Substitution trials on a minibinder against a bacterial DUF4338 protein

The target is a bacterial DUF4338 domain-containing protein.

Target sequence: MGDIRPVVLEVVRSGEQRLLFRELVGRHHYLGHAVPFGAQLRYLVYASMPAQVVGCVQLSSPAWRMAARDGWIGWDDATRRRNLQRVVNNSRFLILPWVRVQNLASRVLSLVARQLPGDWHSRYGVAPLLLETLVDPSRYRGTCYRAANWIELGVTTGRGRMDREHRRHGACPKTVLVLPLVKDPRRMLRES

Starting binder sequence: DIEEIFKKMSREELPKLYHKFILFDVSLREMMRKMRSGKTKEILKELRKVVDYMIDMIERLLWR

This is the structural model for those sequences.
Amino acid sequence: MGDIRPVVLEVVRSGEQRLLFRELVGRHHYLGHAVPFGAQLRYLVYASMPAQVVGCVQLSSPAWRMAARDGWIGWDDATRRRNLQRVVNNSRFLILPWVRVQNLASRVLSLVARQLPGDWHSRYGVAPLLLETLVDPSRYRGTCYRAANWIELGVTTGRGRMDREHRRHGACPKTVLVLPLVKDPRRMLRES
Amino acid sequence: DIEEIFKKMSREELPKLYHKFILFDVSLREMMRKMRSGKTKEILKELRKVVDYMIDMIERLLWR
Repeated sequence: MGDIRPVVLEVVRSGEQRLLFRELVGRHHYLGHAVPFGAQLRYLVYASMPAQVVGCVQLSSPAWRMAARDGWIGWDDATRRRNLQRVVNNSRFLILPWVRVQNLASRVLSLVARQLPGDWHSRYGVAPLLLETLVDPSRYRGTCYRAANWIELGVTTGRGRMDREHRRHGACPKTVLVLPLVKDPRRMLRES
Repeated sequence: DIEEIFKKMSREELPKLYHKFILFDVSLREMMRKMRSGKTKEILKELRKVVDYMIDMIERLLWR
């Protein structure tokens, strides 16, 4: 396990791959498996020599509104509605718990950044400009994101969800991180 | 002794077996969902216990 190379992302397509992805994420990710609202694209992560699944990555539609991201981009509501499809959320990131490969998590995130634009464009006709993720700070996996050059923007507001629906679920603040997929995505997201 | 067999399996083969047991368990759950209660469903419940035991054992060995 320690010398597994190279790492390969394989888009989940077959029924068997979908079931395996679901079961691995459900068994080993603290949030379990959920079908995301909107768009999605999933990867099984393989390590070569020997070839085996070592992880799972789920990409999905971004949050409709998120103060930290929206402020960082600097866009108004009309621009956000027009360009939000060019942002993609990393909603699940799993390295199987018995896999002990140095720097594997950051290597996988870097590979996702290189491969996802093409795969997402192939599926949805849109090349994303920015990745986002929300991390539970009580469980934090932010170290691998920072090692993969993600930028920490702040935290979500816990109160906003509760005021809208009078619910407490989802009220806990999450750390917001983003990754530019192009040079100067903020300007591109504002000006289109 | 089944555990000894799994211990001797290669680093390549043991993860493949793990995935096969996971997918087999999915198949058992699907079959049971379609069934009325009865003798056959009880047999499948017992089989699932054995499959769960195998999955847990393989996970422990993967942690080695």

All structures and changes in binding here are computational predictions, not measurements.

Trial 1. Ile22Phe puts an aromatic ring in the binder's second helix, where isoleucine rests against target Glu23 and Arg27. Predicted binding after the substitution is sharply reduced. The variant cannot be placed reliably on the target, so there are no new contacts to examine. The ring may be too bulky for the space isoleucine fills. The starting design remains the incumbent, the best design so far.

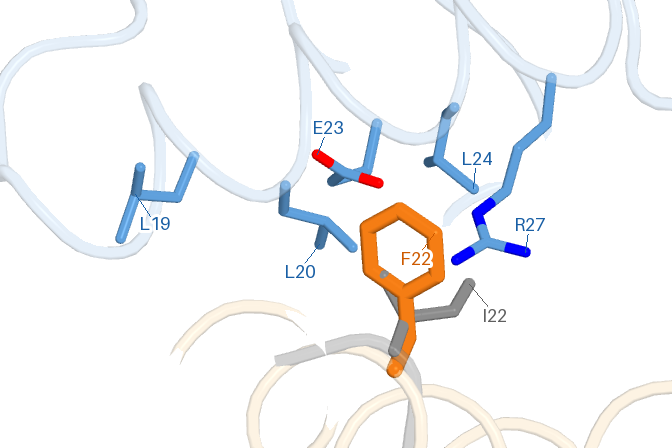
Ile22Phe laid onto the incumbent's pose, with the old side chain gray, the new one orange, and target Leu19, Leu20, Glu23, Leu24 and Arg27 blue. These views use one predicted model apiece and draw its polar contacts as dashes; the text counts only contacts that most of the models share.

Trial 2. Ile55Gln and Trp63Leu alter the third helix. Ile55 grazes target Arg27, while Trp63 lies against target Pro97 and Trp98 and makes a backbone hydrogen bond to Arg100. Modelled in complex, the variant is a weaker binder and is dropped. Leu63 keeps the Pro97 and Arg100 contacts but loses Trp98. Gln55 meets target Arg27, which gains a salt bridge to binder Asp52. Binder Ile22 trades that arginine for target Leu20 and Leu24, and binder Leu23 leaves target Leu19 and Leu20. Lost nonpolar packing may outweigh the gains, though either substitution could be responsible.

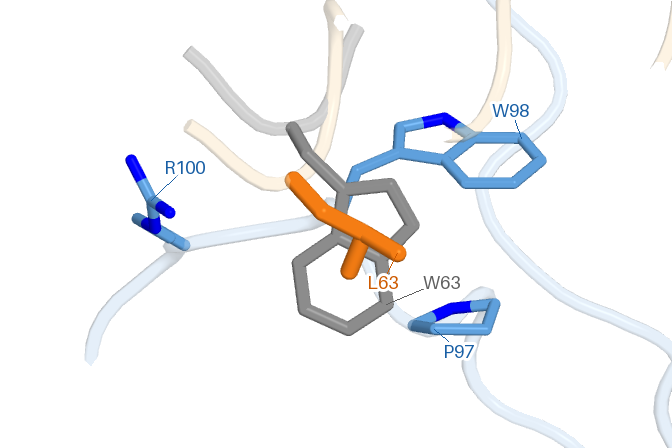
Trp63Leu with target Pro97, Trp98 and Arg100.

Trial 3. Arg29Lys changes a binder residue that forms a salt bridge with target Glu23 and sits near the like charge of target Arg27. The substitution weakens predicted affinity, so arginine stays. Lys29 keeps the bridge and avoids the like charge, while binder Arg64 loses its backbone hydrogen bond to target Arg100. The local contacts do not explain the decline.

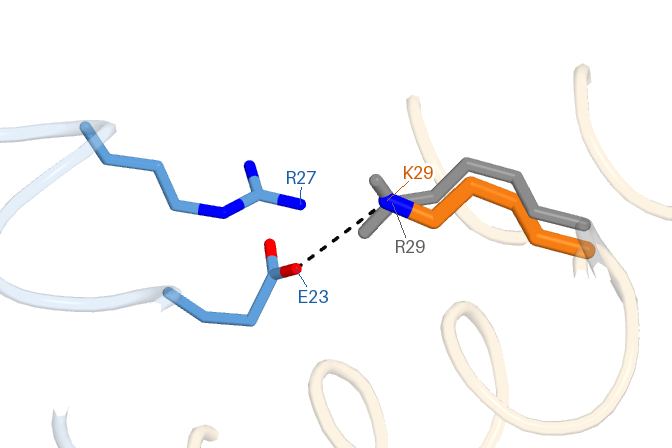
Arg29Lys with target Glu23 and Arg27.

Trial 4. Arg11Ala and Leu62Val shorten two binder side chains. Arg11 only brushes target Met1 and Gln52, whereas Leu62 packs against target Trp98. Computed binding after the pair is greatly reduced, and neither is kept. No dependable complex emerges. Valine may be too short to reach Trp98, but its effect cannot be separated from that of Arg11Ala.

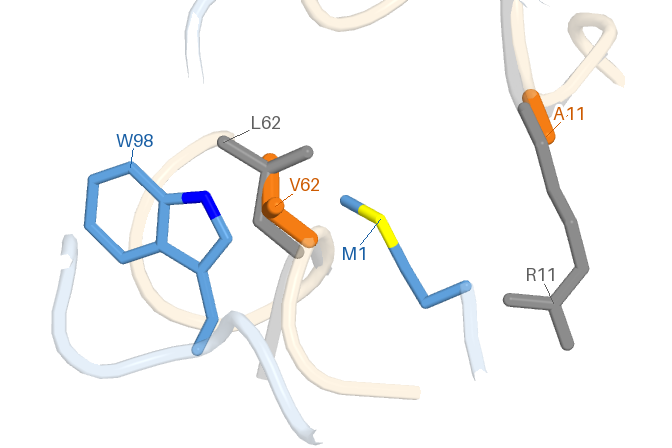
Arg11Ala and Leu62Val laid onto the incumbent's pose, with target Met1 and Trp98.

Trial 5. Tyr18Val is paired with Arg64Asn. Binder Tyr18 hydrogen-bonds to target His28 and leans on Trp98, and the binder's terminal Arg64 has a backbone hydrogen bond to target Arg100. The modelled variant is a much weaker binder, and the incumbent stands. Val18 makes no lasting contact and Asn64 only skims Arg100. Binder His19 now reaches target Leu24, and binder Glu59 hydrogen-bonds to His28. These gains apparently fall short of replacing the tyrosine's ring and hydroxyl, the terminal hydrogen bond, or both.

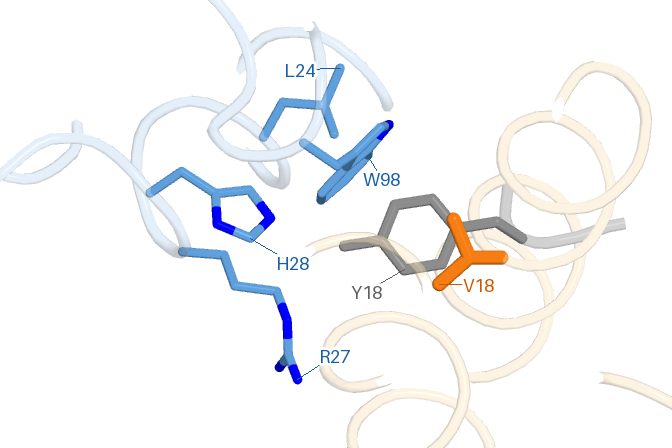
Tyr18Val with target Leu24, Arg27, His28 and Trp98.

Trial 6. Ile22Asp and Arg29Asp place carboxylates at two binder positions beside target Glu23 and Arg27, where isoleucine supplies packing and arginine a salt bridge. The pair severely weakens predicted affinity and is discarded. The variant has no well-defined placement on the target. Both aspartates plausibly repel Glu23, besides removing the original interactions.

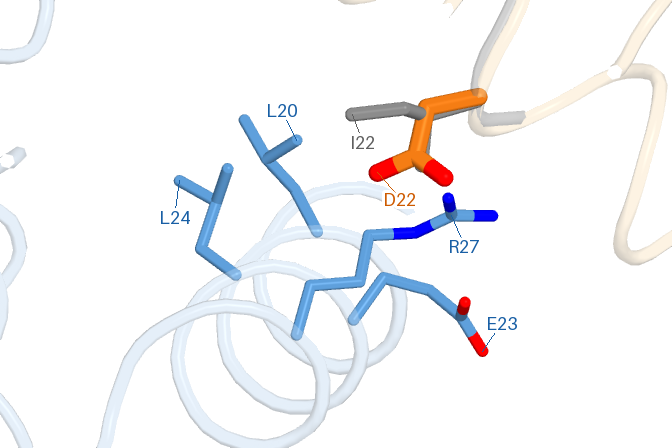
Ile22Asp laid onto the incumbent's pose, with target Leu20, Glu23, Leu24 and Arg27.

Trial 7. Glu59Ala trims a side chain on the binder's third helix that lies against target Trp98. Predicted binding after this single substitution is greatly reduced, so glutamate stays. Ala59 has no persistent contact with the target, and the other contacts are unchanged. Glutamate can pack through its methylene groups despite its charged tip, and alanine probably lacks the reach to cover the indole ring.

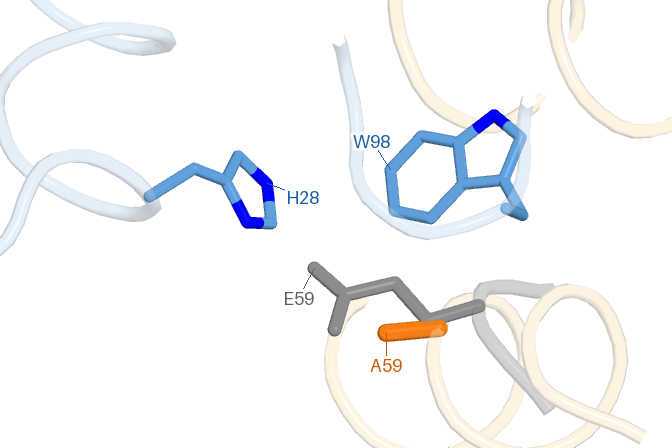
Glu59Ala with target His28 and Trp98.

Trial 8. Tyr18Ile and Leu62Glu replace two binder residues that touch target Trp98, with the tyrosine also bonding to target His28. The variant is computed to be a far weaker binder and is set aside. Its position on the target is too uncertain to assign contacts. Isoleucine has no hydroxyl to offer His28, and glutamate brings charge to a nonpolar contact, so either could disrupt this patch.

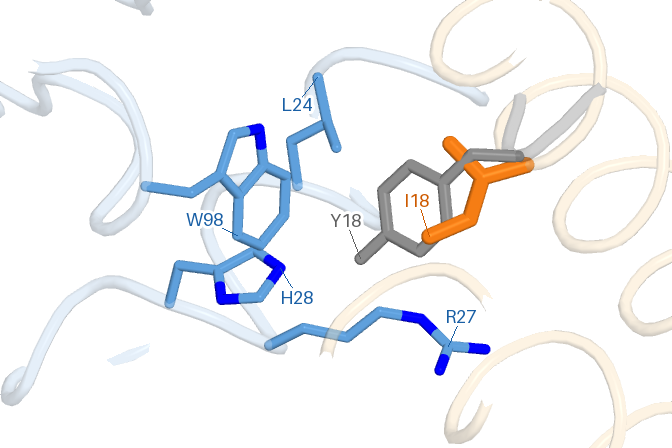
Tyr18Ile laid onto the incumbent's pose, with target Leu24, Arg27, His28 and Trp98.

Trial 9. Glu12Ala and Pro15Ala sit early in the binder's second helix, where Glu12 touches target Pro50 and Pro15 touches target Gln52. The pair improves predicted affinity, and the variant becomes the incumbent. Ala12 rests against both Pro50 and Gln52, while Ala15 only grazes Gln52. Alanine favors helices, so the pair may steady this segment or let it sit more comfortably against the target. Neither substitution can be credited alone.

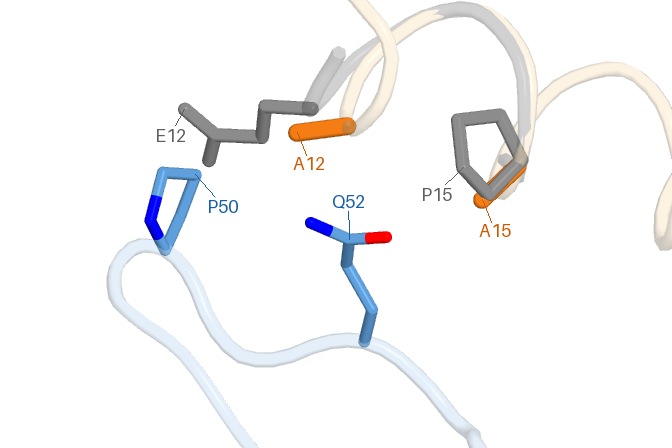
Glu12Ala and Pro15Ala with target Pro50 and Gln52.

Trial 10. His19Ser puts a small polar residue in the second helix, where histidine contacts target Leu20 and Val53. Computed binding after the substitution is improved, and Ser19 joins Ala12 and Ala15 in the incumbent. Serine retains only the Leu20 contact, and binder Arg29 now lies near the like charge of target Arg22. These contacts do not account for the gain, although relief of crowding is one possibility.

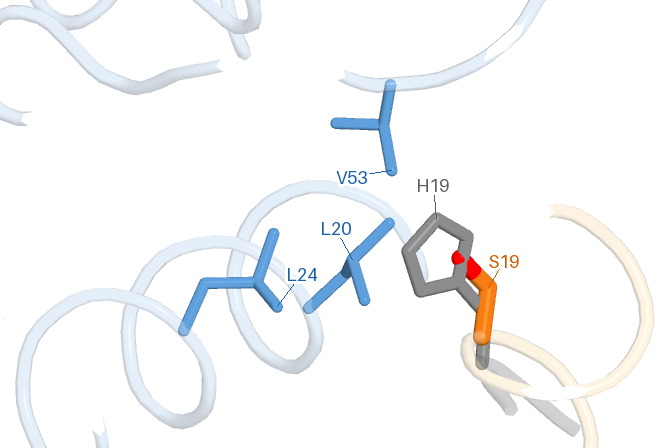
His19Ser with target Leu20, Leu24 and Val53.

Trial 11. Ile22Phe is made in the updated incumbent, whose Ile22 still lies against target Glu23 and Arg27. Modelled in complex, the variant is a much weaker binder and is not kept. Phe22 holds both contacts and adds target Leu20 and Leu24, but the binder shifts. Its Ser19 moves from target Leu20 to Gln52 and the backbone of Val53, its Ala12 leaves target Pro50, and its Leu23 leaves target Glu16. Binder Arg11 also approaches the like charge of target Arg100. The ring seems to win local packing by displacing the rest of the helix.

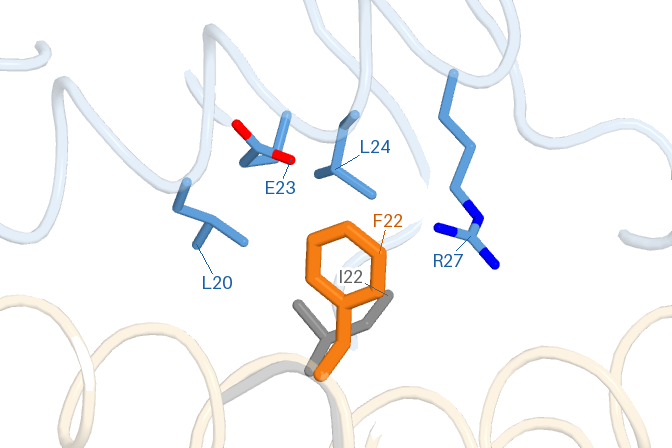
Ile22Phe with the incumbent laid onto the variant's pose, beside target Leu20, Glu23, Leu24 and Arg27.

Trial 12. Ile22Phe is combined with Glu30Tyr. Binder Ile22 contacts target Glu23 and Arg27, while Glu30, farther along the helix, has no regular partner on the target. The pair weakens predicted affinity, and the incumbent holds. Phe22 again adds target Leu20 and Leu24, and the binder shifts with the same gains and losses as in trial 11. Tyr30 meets target Gly15 and Glu16, which may be why the decline is smaller than with Ile22Phe alone.

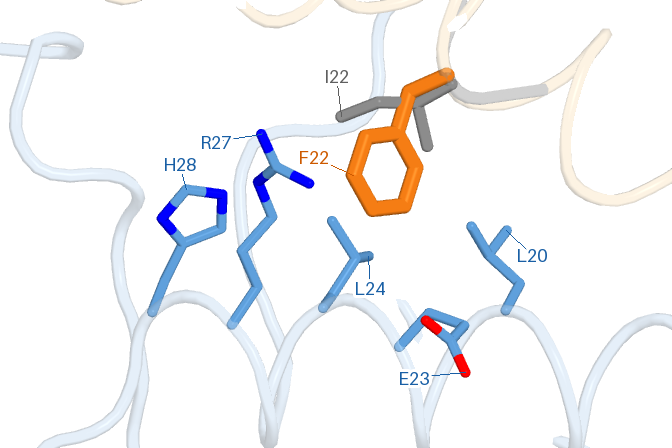
Ile22Phe with the incumbent laid onto the variant's pose, beside target Leu20, Glu23, Leu24, Arg27 and His28.

Trial 13. Arg11His replaces a binder residue in only glancing contact with target Gln52 and Trp98. Predicted binding after the substitution is essentially unchanged, and the incumbent keeps arginine. His11 forms a hydrogen bond to Gln52. At the edge of an interface, such a bond may do little more than replace one made with water.

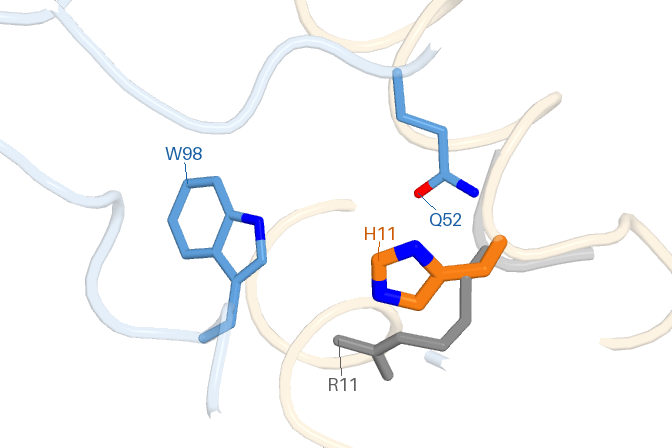
Arg11His with target Gln52 and Trp98.

Trial 14. Lys16Tyr and Ile22Phe add two aromatic rings to the second helix. Lys16 has no consistent target contact, and Ile22 sits against target Glu23 and Arg27. The modelled variant is a far weaker binder and is dropped. No reliable bound arrangement is found. Bulk at position 22 is again a likely cause, and the contribution of Tyr16 is unclear.

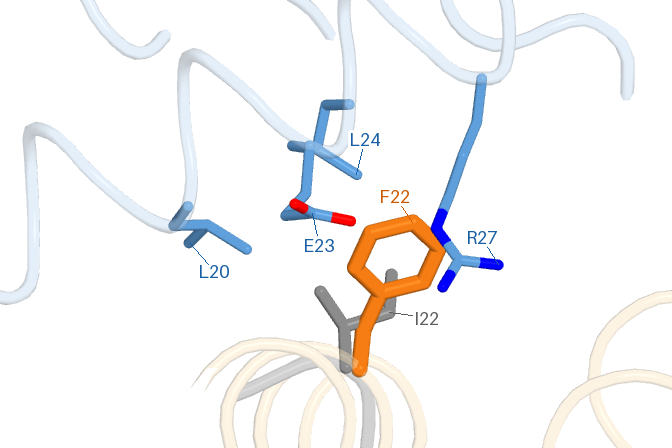
Ile22Phe laid onto the incumbent's pose, with target Leu20, Glu23, Leu24 and Arg27.

Trial 15. Arg11His is combined with Ile22Phe. Binder Arg11 brushes target Gln52 and Trp98, and Ile22 rests on target Glu23 and Arg27. The pair greatly weakens computed affinity and is not carried forward. His11 hydrogen-bonds to the backbone of Trp98, Phe22 adds target Leu20 and Leu24, and binder Val26 reaches target Glu16. The binder shifts once more, and its Ala12, Ser19 and Leu23 lose the same partners as in trial 11. The decline persists without Arg11 near target Arg100, which suggests that the ring matters more than that repulsion.

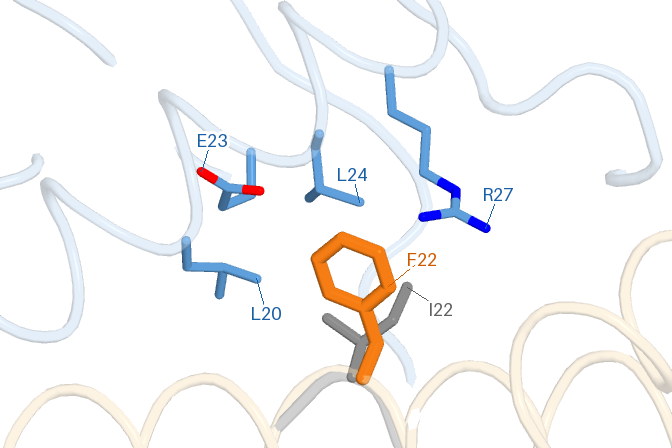
Ile22Phe with the incumbent laid onto the variant's pose, beside target Leu20, Glu23, Leu24 and Arg27.

Trial 16. Glu30Tyr is made alone, at a binder position with no sustained target contact. Predicted binding after the substitution is about the same, so the incumbent stays. Tyr30 also finds no steady partner, and binder Arg29 is no longer close to target Arg22. The tyrosine's contacts in trial 12 probably depend on the shift that accompanies Phe22.

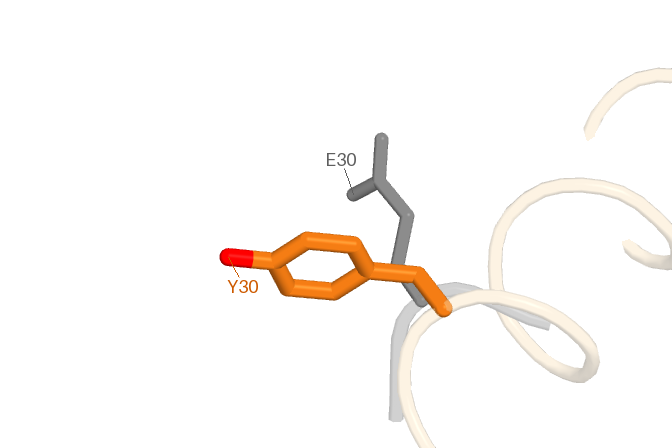
Glu30Tyr, with no target residue close enough to be drawn.

The best design overall is the incumbent from trial 10, carrying Glu12Ala, Pro15Ala and His19Ser. It is predicted to bind better than the starting design, and its interface is modelled with confidence.

Final binder sequence: DIEEIFKKMSRAELAKLYSKFILFDVSLREMMRKMRSGKTKEILKELRKVVDYMIDMIERLLWR

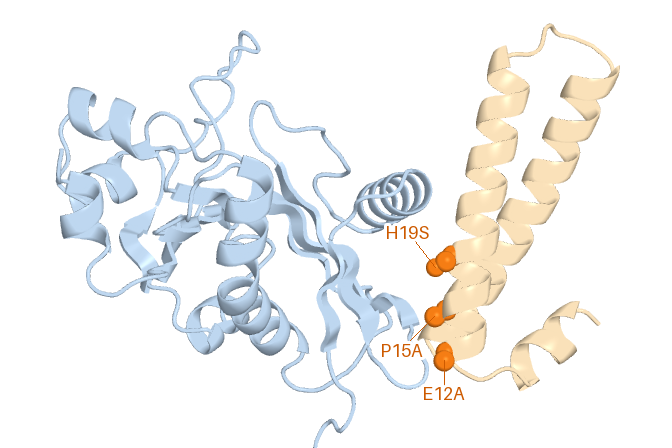
The final complex, with the target pale blue, the binder pale orange, and the side chains from Glu12Ala, Pro15Ala and His19Ser as orange spheres.

The predictions favor a binder that covers two neighboring patches on this target. The first is the target helix spanning Glu16 to His28. Binder Ile22, Leu23 and Val26 supply aliphatic packing there, while binder Asp25 and Arg29 form salt bridges with target Arg27 and Glu23, respectively. Isoleucine is preferred at position 22, and arginine over lysine at 29. Positions 23, 25 and 26 are never varied, so their roles rest on modelled contacts alone.

The second patch centers on target Trp98, which is met by binder Tyr18, Glu59, Leu62 and Trp63, with Tyr18 also bonding to target His28. The predictions favor side chains with reach here: aromatics at 18 and 63, glutamate at 59 and leucine at 62. Only Glu59 is tested alone. Toward target Pro50, Gln52 and Leu20, small residues are favored instead, with alanines at binder positions 12 and 15 as a pair and serine at 19.

The predictions argue against phenylalanine at binder position 22, aspartates at 22 and 29 together, and shorter side chains around target Trp98. Added contacts are not enough to raise expected affinity, particularly when they come with a shift of the whole binder.